Designing a nanobody against a Streptomyces CopG domain protein

The starting design was a 122-residue nanobody (VHH) that found no well-defined position on its target, a ribbon-helix-helix CopG domain-containing protein from Streptomyces. Nothing here was measured: every structure and every effect on binding was predicted.

Target sequence, possibly one domain of the protein: MTAEFHMKLDEGMLGYFREIADEMAGRFGISRAEAVARVSERYGGTEISPYPDLMCHELPEFWAYGLYYYPDDAGRLPTGDADAGVDLARLRIRPRPPEDSPVWTLRGDLRGGGEA

Starting binder: QVQLVESGGALVQPGGSLRLSCAASGFTVSSYWMRWYRQAPGKEREWVATISGRSGRTAYEDSVKGRFTISRDDARNTVYLQMNSLKPEDTAVYYCAKSSRADEFGDPSYSWGQGTQVTVSS

A model of the two together, with the target as the first chain:
Amino acid sequence: MTAEFHMKLDEGMLGYFREIADEMAGRFGISRAEAVARVSERYGGTEISPYPDLMCHELPEFWAYGLYYYPDDAGRLPTGDADAGVDLARLRIRPRPPEDSPVWTLRGDLRGGGEA
Amino acid sequence: QVQLVESGGALVQPGGSLRLSCAASGFTVSSYWMRWYRQAPGKEREWVATISGRSGRTAYEDSVKGRFTISRDDARNTVYLQMNSLKPEDTAVYYCAKSSRADEFGDPSYSWGQGTQVTVSS
Repeated sequence: MTAEFHMKLDEGMLGYFREIADEMAGRFGISRAEAVARVSERYGGTEISPYPDLMCHELPEFWAYGLYYYPDDAGRLPTGDADAGVDLARLRIRPRPPEDSPVWTLRGDLRGGGEA
Repeated sequence: QVQLVESGGALVQPGGSLRLSCAASGFTVSSYWMRWYRQAPGKEREWVATISGRSGRTAYEDSVKGRFTISRDDARNTVYLQMNSLKPEDTAVYYCAKSSRADEFGDPSYSWGQGTQVTVSS
């Protein structure tokens, strides 16, 4: 069985990272498979502390925005609501992980039931 | 120059109430996520409450839910922590923290105040 994420996670942190992936899927209209891949691309090999890690001091959407967008020229990102001056339409989206990357652990739903 | 100055810490009896203030300068509190942390002697600093940027959404550590309320007064550029039903285990130095995006990945960086002591004892 392939681990869902490429970090060693206890039950609490697994749940927290799943919340981040769910926020990404819901907010940015990407598949959960892509959200999970983006999380592992950023945090793979990173030591995550036992629940509650310092990450848990933020709401999951805080991390969702940083995993999907580059910050603007002033280093800003939305934090789950409108911050002064941040325009999502002007932010650059981080590249989708390469199709052959091992971070794609949920490959069974890559097409969402559409034609491939 | 970012500055955070906490005040309002005191000695209070169990069951009592206390209101902490965090006066901010060098930035606008409503443009950033603001937090309260606390640190008891011999322990690591622990998260207590968060208030988000402009919308002011809030979150709390489980042990303080229903007893503590984080709020802010944008006109005074000040964040508050209202603490009710205080218990001896709430004894700690309370710190205000500002979060901002530190790097190209958007990871947070925290700026801290000097803290204010809260002691809950009979």

Residues are numbered sequentially along each chain, without an antibody numbering scheme, and CDR1, CDR2 and CDR3 are the binder's variable loops. All mutations were in the binder. Each variant was made from, and compared with, the best design so far, called the template.

1. Applied to this binder, R57I was predicted to be detrimental to binding. The mutation replaced a long, positive CDR2 side chain with a branched hydrocarbon. Neither form could be placed reliably on the target, so no contact explained the loss.

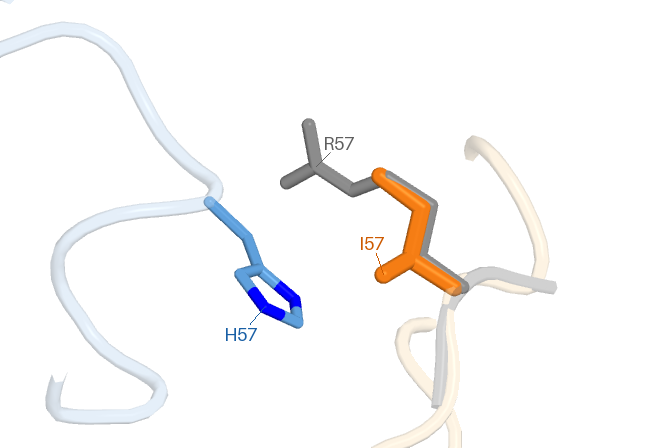
R57I near target His57, with the old binder overlaid on the new pose; the old side chain is gray, the new one orange and target residues blue. Here and below, any dashes link polar atoms that lie close in one sampled model; only those that persist from model to model count as bonds in the text.

2. For R101V with D107F, the model indicated impaired binding. Two oppositely charged CDR3 residues became hydrophobic. Such side chains can pay off when buried against a partner, but the binder's position stayed uncertain, and the starting design remained the template.

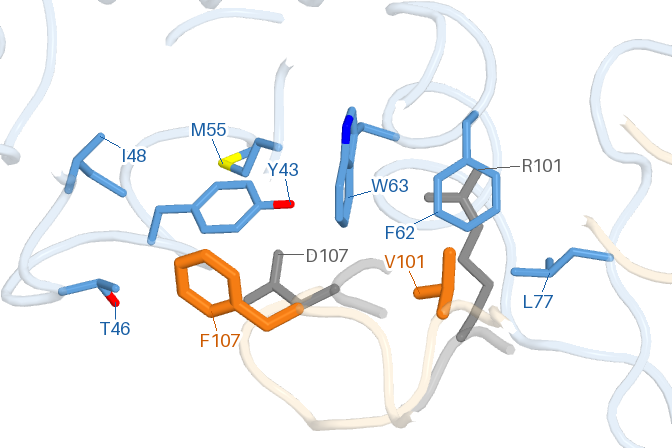
R101V and D107F with target Tyr43, Met55, Phe62, Trp63 and Leu77, the old binder overlaid on the new pose.

3. Once R54Y and R101L were in the sequence, predicted affinity was lower. Arginines in CDR2 and CDR3 gave way to an aromatic ring and an aliphatic side chain. Again, no dependable interface emerged from which to read a cause.

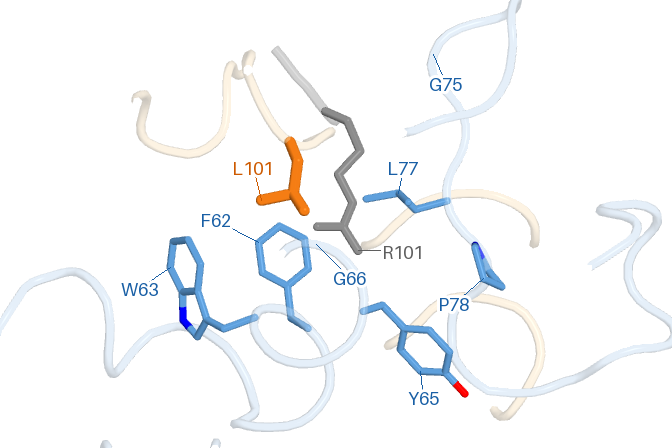
R101L with target Phe62, Trp63, Tyr65 and Leu77.

4. G106T and P108S, when placed in the template, shifted computed binding unfavorably. Glycine permits unusual backbone angles and proline restricts them, so replacing both may have altered the shape of CDR3. Without a settled complex, that remained conjecture.

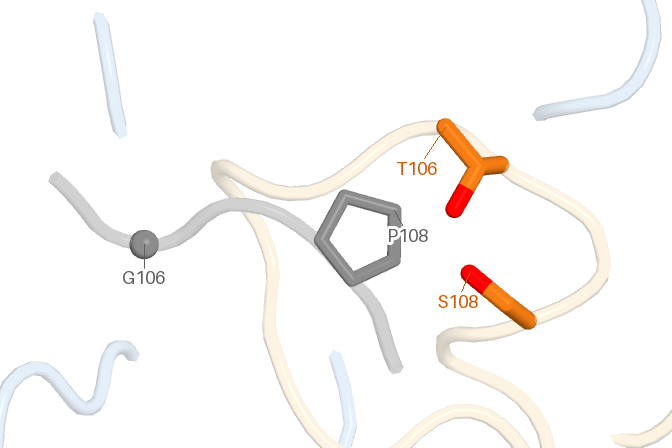
G106T and P108S, with the old binder overlaid on the new pose and no target residue near enough to draw.

5. Versus the template, the variant with R101Y and F105Y was predicted to be the weaker binder. In CDR3, one tyrosine removed a positive charge and the other added a hydroxyl to an existing ring. The binding geometry was still unresolved, leaving the decline unexplained.

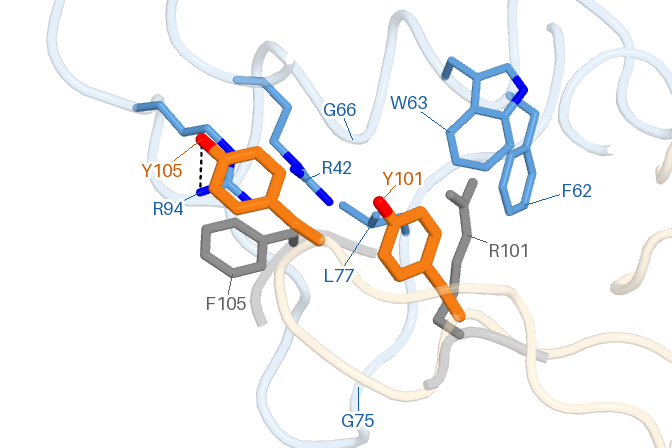
R101Y and F105Y with target Arg42, Phe62, Trp63, Leu77 and Arg94.

6. Per the model, G53Y with P108Y probably lowered affinity. Large rings replaced a glycine in CDR2 and a proline in CDR3, changing both bulk and backbone freedom. No trustworthy contacts resulted, and the template was unchanged.

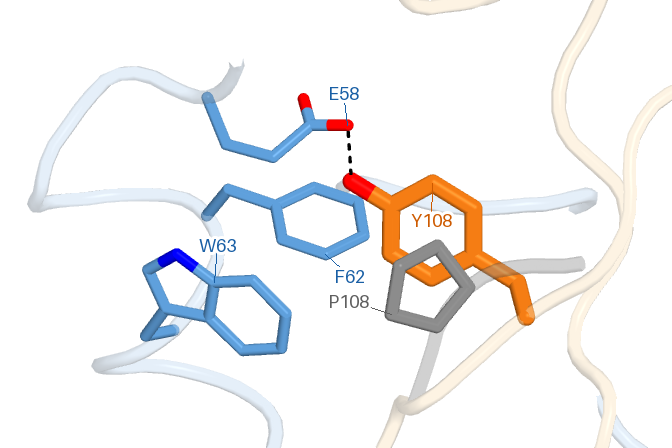
P108Y with target Glu58, Phe62 and Trp63.

7. Applied to the template, W33N was predicted to be beneficial for binding. The binder now took a defined position, with Asn33 in CDR1 hydrogen bonding to target Glu58 and resting against target Thr79. An amide is a good donor to a carboxylate, which may have helped it settle here where tryptophan had not. This variant became the template.

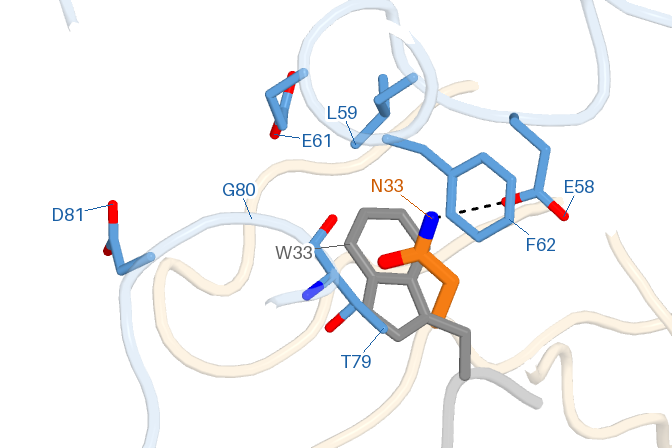
W33N with target Glu58, Glu61, Phe62 and Thr79.

8. Modelling Y32F together with T50S gave impaired binding. In the template, Tyr32 of CDR1 lay against target Thr79, and Thr50 of CDR2 hydrogen bonded to the backbone of target His57. The mutations removed only a hydroxyl and a methyl group, yet the binder's position became uncertain again. Their separate effects were not resolved by this variant, and neither was kept.

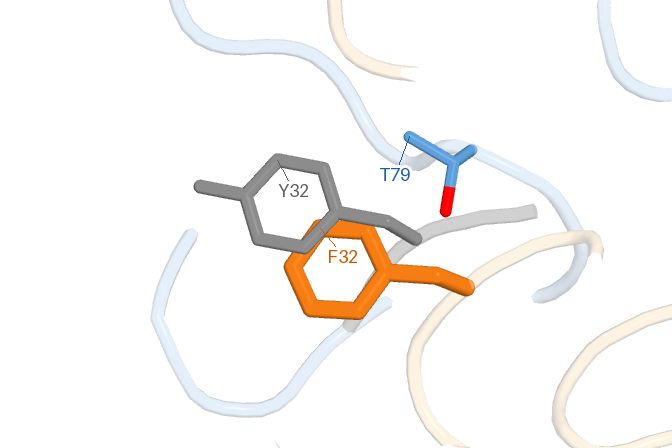
Y32F beside target Thr79.

9. With R35Y and A102R in the sequence, affinity was expected to be higher. In CDR1, Arg35 had formed a salt bridge with target Glu58; Tyr35 instead hydrogen bonded to that residue and packed against it. In CDR3, Ala102 had made no lasting contact, whereas Arg102 lay against target Phe62 and Leu77, hydrogen bonded to the Phe62 backbone, and paired its own backbone with that of target Gly75.

Meanwhile, binder Arg101 gave up its packing and hydrogen bond with target Phe62, and binder Arg54 lost its bond to the backbone of target Ala82. Arg102 thus seemed to take over its neighbor's role, although the gain could not be assigned to either mutation alone. Both were carried forward.

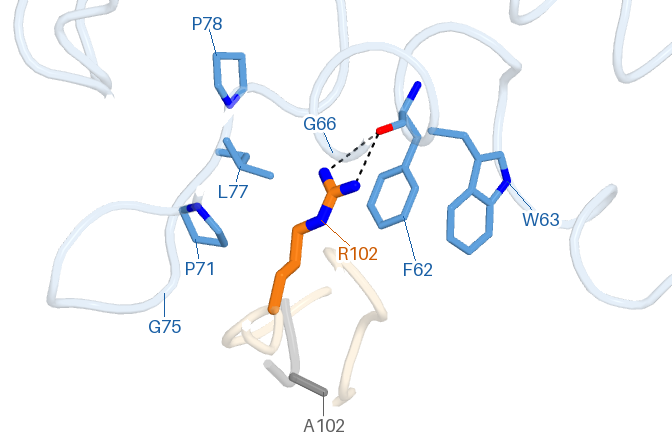
A102R with target Phe62, Trp63, Gly75 and Leu77.

10. Introducing R54K and G106D into the template shifted predicted binding sharply for the worse. Binder Arg54 had lain against target Asp81 and Asp83, forming a salt bridge with the latter, while binder Gly106 grazed target Phe62, Trp63, Gly66 and Arg94. The variant could no longer be placed reliably. Since lysine preserved the charge at 54, a carboxylate crowded against aromatic rings at 106 was a plausible, though unproven, cause.

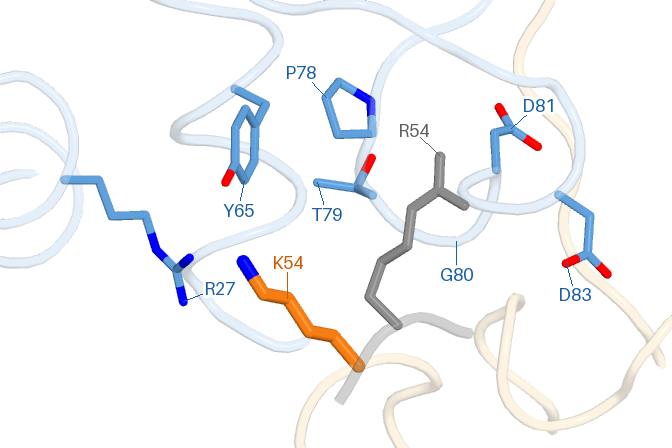
R54K with target Arg27, Thr79, Asp81 and Asp83.

11. Compared with the template, the variant carrying R101G and R102M was modelled as the weaker binder. Binder Arg101 had packed against target Ala74 and bonded to its backbone; glycine merely brushed target Leu77. Met102 packed with target Phe62, Trp63 and Leu77 but lacked the hydrogen bonds of Arg102. Target Glu58 also gained packing from binder Pro108 and lost its bond to binder Asn33. Nonpolar contact apparently did not make up for the missing polar interactions, and the template stood.

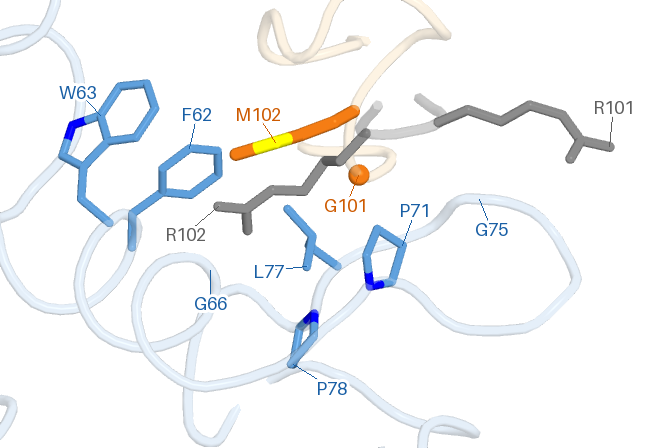
R101G and R102M with target Phe62, Trp63, Gly75 and Leu77.

12. According to the model, N33Y with R54G boosted affinity greatly. Binder Asn33 had hydrogen bonded to target Glu58 and Thr79. Tyr33 bonded instead to target Glu61 and the Gly80 backbone, kept the packing on Thr79 and extended it to Phe62. Gly54 surrendered the salt bridge to target Asp83 and only skimmed Asp81 and Ala82, but the backbones of binder Ser31 and Gly53 gained hydrogen bonds to target Thr79.

Tyrosine plausibly supplied both reach and a packing surface, while glycine may have let CDR2 settle against the target loop. The mutations were not tested apart, and both entered the template.

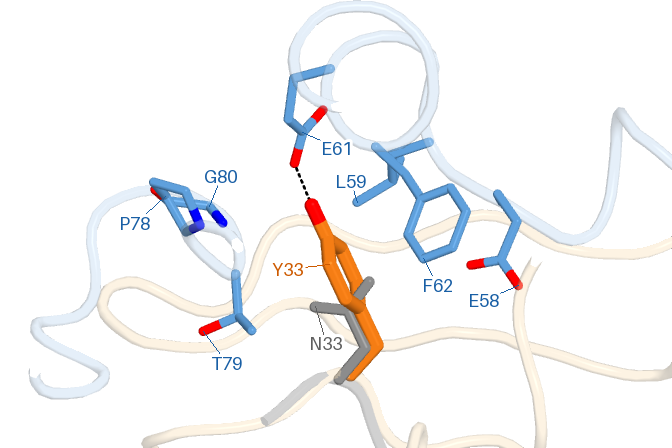
N33Y with target Glu58, Glu61, Phe62, Thr79 and Gly80.

13. In this binder, P108L was predicted to be highly detrimental to binding. Pro108 in CDR3 had rested against target Phe62 and Trp63, whereas leucine retained only Phe62. Proline rings often stack well on aromatic faces and also stiffen a loop, so the loss probably reflected shape and rigidity that another hydrophobic residue did not supply. Proline was retained.

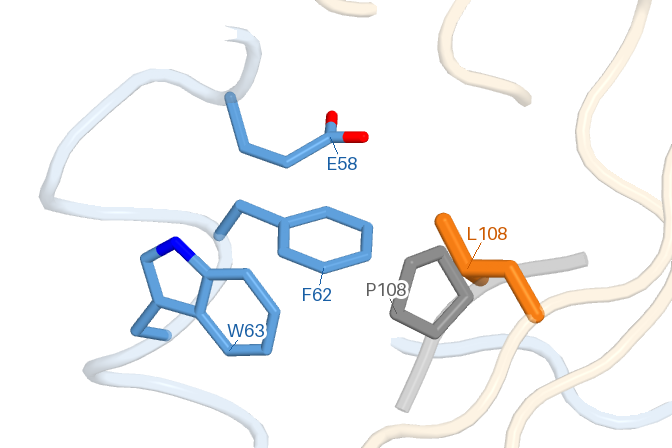
P108L with target Glu58, Phe62 and Trp63.

14. The prediction for Y35R with R101Y was severely impaired binding. Binder Arg35 recovered its salt bridge with target Glu58, in place of the tyrosine's hydrogen bond and packing. Tyr101 lay against target Ala74 and Gly75 without the arginine's bond to the Ala74 backbone, and the backbone bond between binder Gly53 and target Thr79 disappeared. Either mutation could have been responsible, but restoring a charge pair did not offset the losses. Both were discarded.

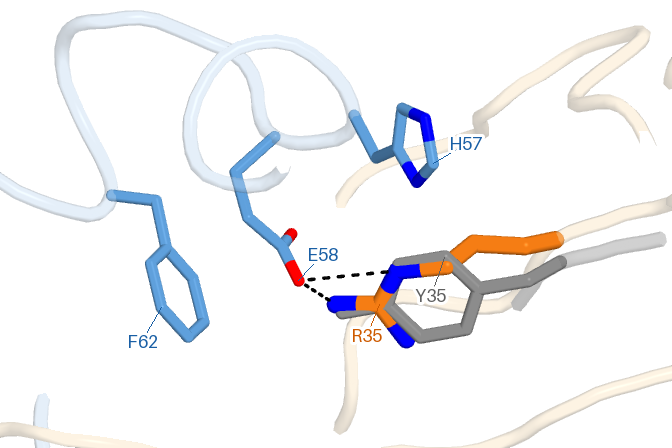
Y35R with target His57, Glu58 and Phe62.

15. Once Y32V and G53M were present, computed affinity was lower. Binder position 32 traded a glancing contact with target Thr79 for equally light ones with Asp81 and Ala82. Met53 packed against target Pro78 and Thr79, and binder Tyr33 and Arg57 gained contact with target Leu59. However, the backbones at binder positions 31 and 53 lost their hydrogen bonds to Thr79. Close backbone approach appeared to be worth more than added packing, and the template was kept.

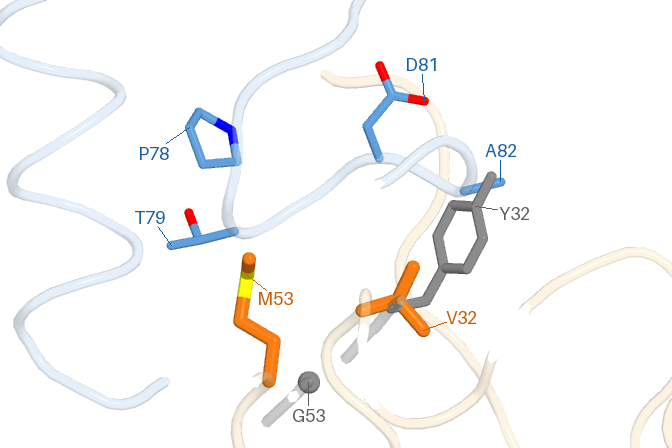
Y32V and G53M with target Pro78, Thr79, Asp81 and Ala82.

16. R101Q, when placed in the template, left predicted binding about where it was. Glutamine only brushed target Ala74 and Gly75, losing the arginine's packing and backbone bond at Ala74. Those contacts therefore seemed dispensable, suggesting that their loss alone did not explain variants 11 and 14. The mutation was not carried forward.

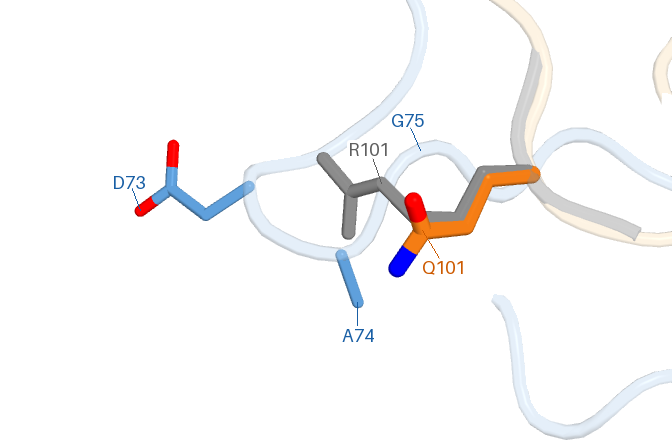
R101Q with target Asp73, Ala74 and Gly75.

17. Versus the template, the variant with Y32F and A59V was predicted to be about as good a binder. Binder Phe32, like the tyrosine, made only slight contact with target Thr79. In CDR2, Val59 packed against target Leu59, which alanine had scarcely reached, but the pair brought no net gain and was not adopted. Tolerance of Y32F here hinted that T50S was the costly mutation in variant 8, although the template and the accompanying mutation differed.

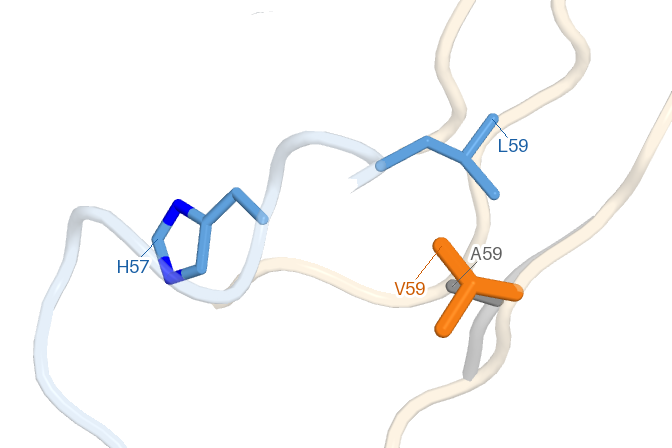
A59V with target His57 and Leu59.

The best design overall was variant 12, which differed from the start by W33Y, R35Y, R54G and A102R. It was predicted to bind far better than the starting design, with a confidently modelled interface.

Final binder: QVQLVESGGALVQPGGSLRLSCAASGFTVSSYYMYWYRQAPGKEREWVATISGGSGRTAYEDSVKGRFTISRDDARNTVYLQMNSLKPEDTAVYYCAKSSRRDEFGDPSYSWGQGTQVTVSS

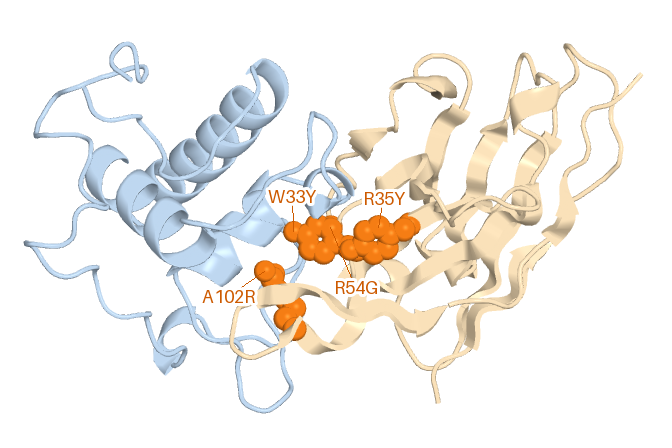
The whole final complex, with the target pale blue, the binder pale orange and the side chains that differ from the start as orange spheres.

For this target, the predictions favored a binder that combined hydrogen bonding with packing around target Glu58, Glu61, Phe62 and Trp63. Tyrosines at binder positions 33 and 35 offered hydroxyls to the glutamates and rings for packing, while binder Tyr110 also bonded to Glu58. The target's aromatic patch was best met by proline at 108 and by arginine at 102, whose long side chain could both pack and donate a hydrogen bond. Along the target loop from Thr79 to Asp81, small residues were favored: glycines at binder positions 53 and 54, with hydrogen bonds coming from Ser31, Gly53 and Ser55.

Around that center, binder Thr50 and the framework residues Tyr37 and Trp47 engaged target His57. Binder Arg57 formed a salt bridge with target Glu61 despite the nearby positive charge of target Arg27, binder Asp107 paired with target Arg42, and the backbone of binder Glu104 bonded to target Arg94. The individual worth of these contacts was not established. Positions 32, 59 and 101 appeared more forgiving, accepting phenylalanine, valine and glutamine respectively.

The predictions argued most directly against leucine in place of Pro108. With the caution owed to paired mutations, they also disfavored bulk at 53, aspartate at 106, methionine at 102 and a return to arginine at 35. Extra hydrophobic contact was a poor exchange wherever it cost the hydrogen bonds to the target's backbone at Phe62, Gly75 or Thr79.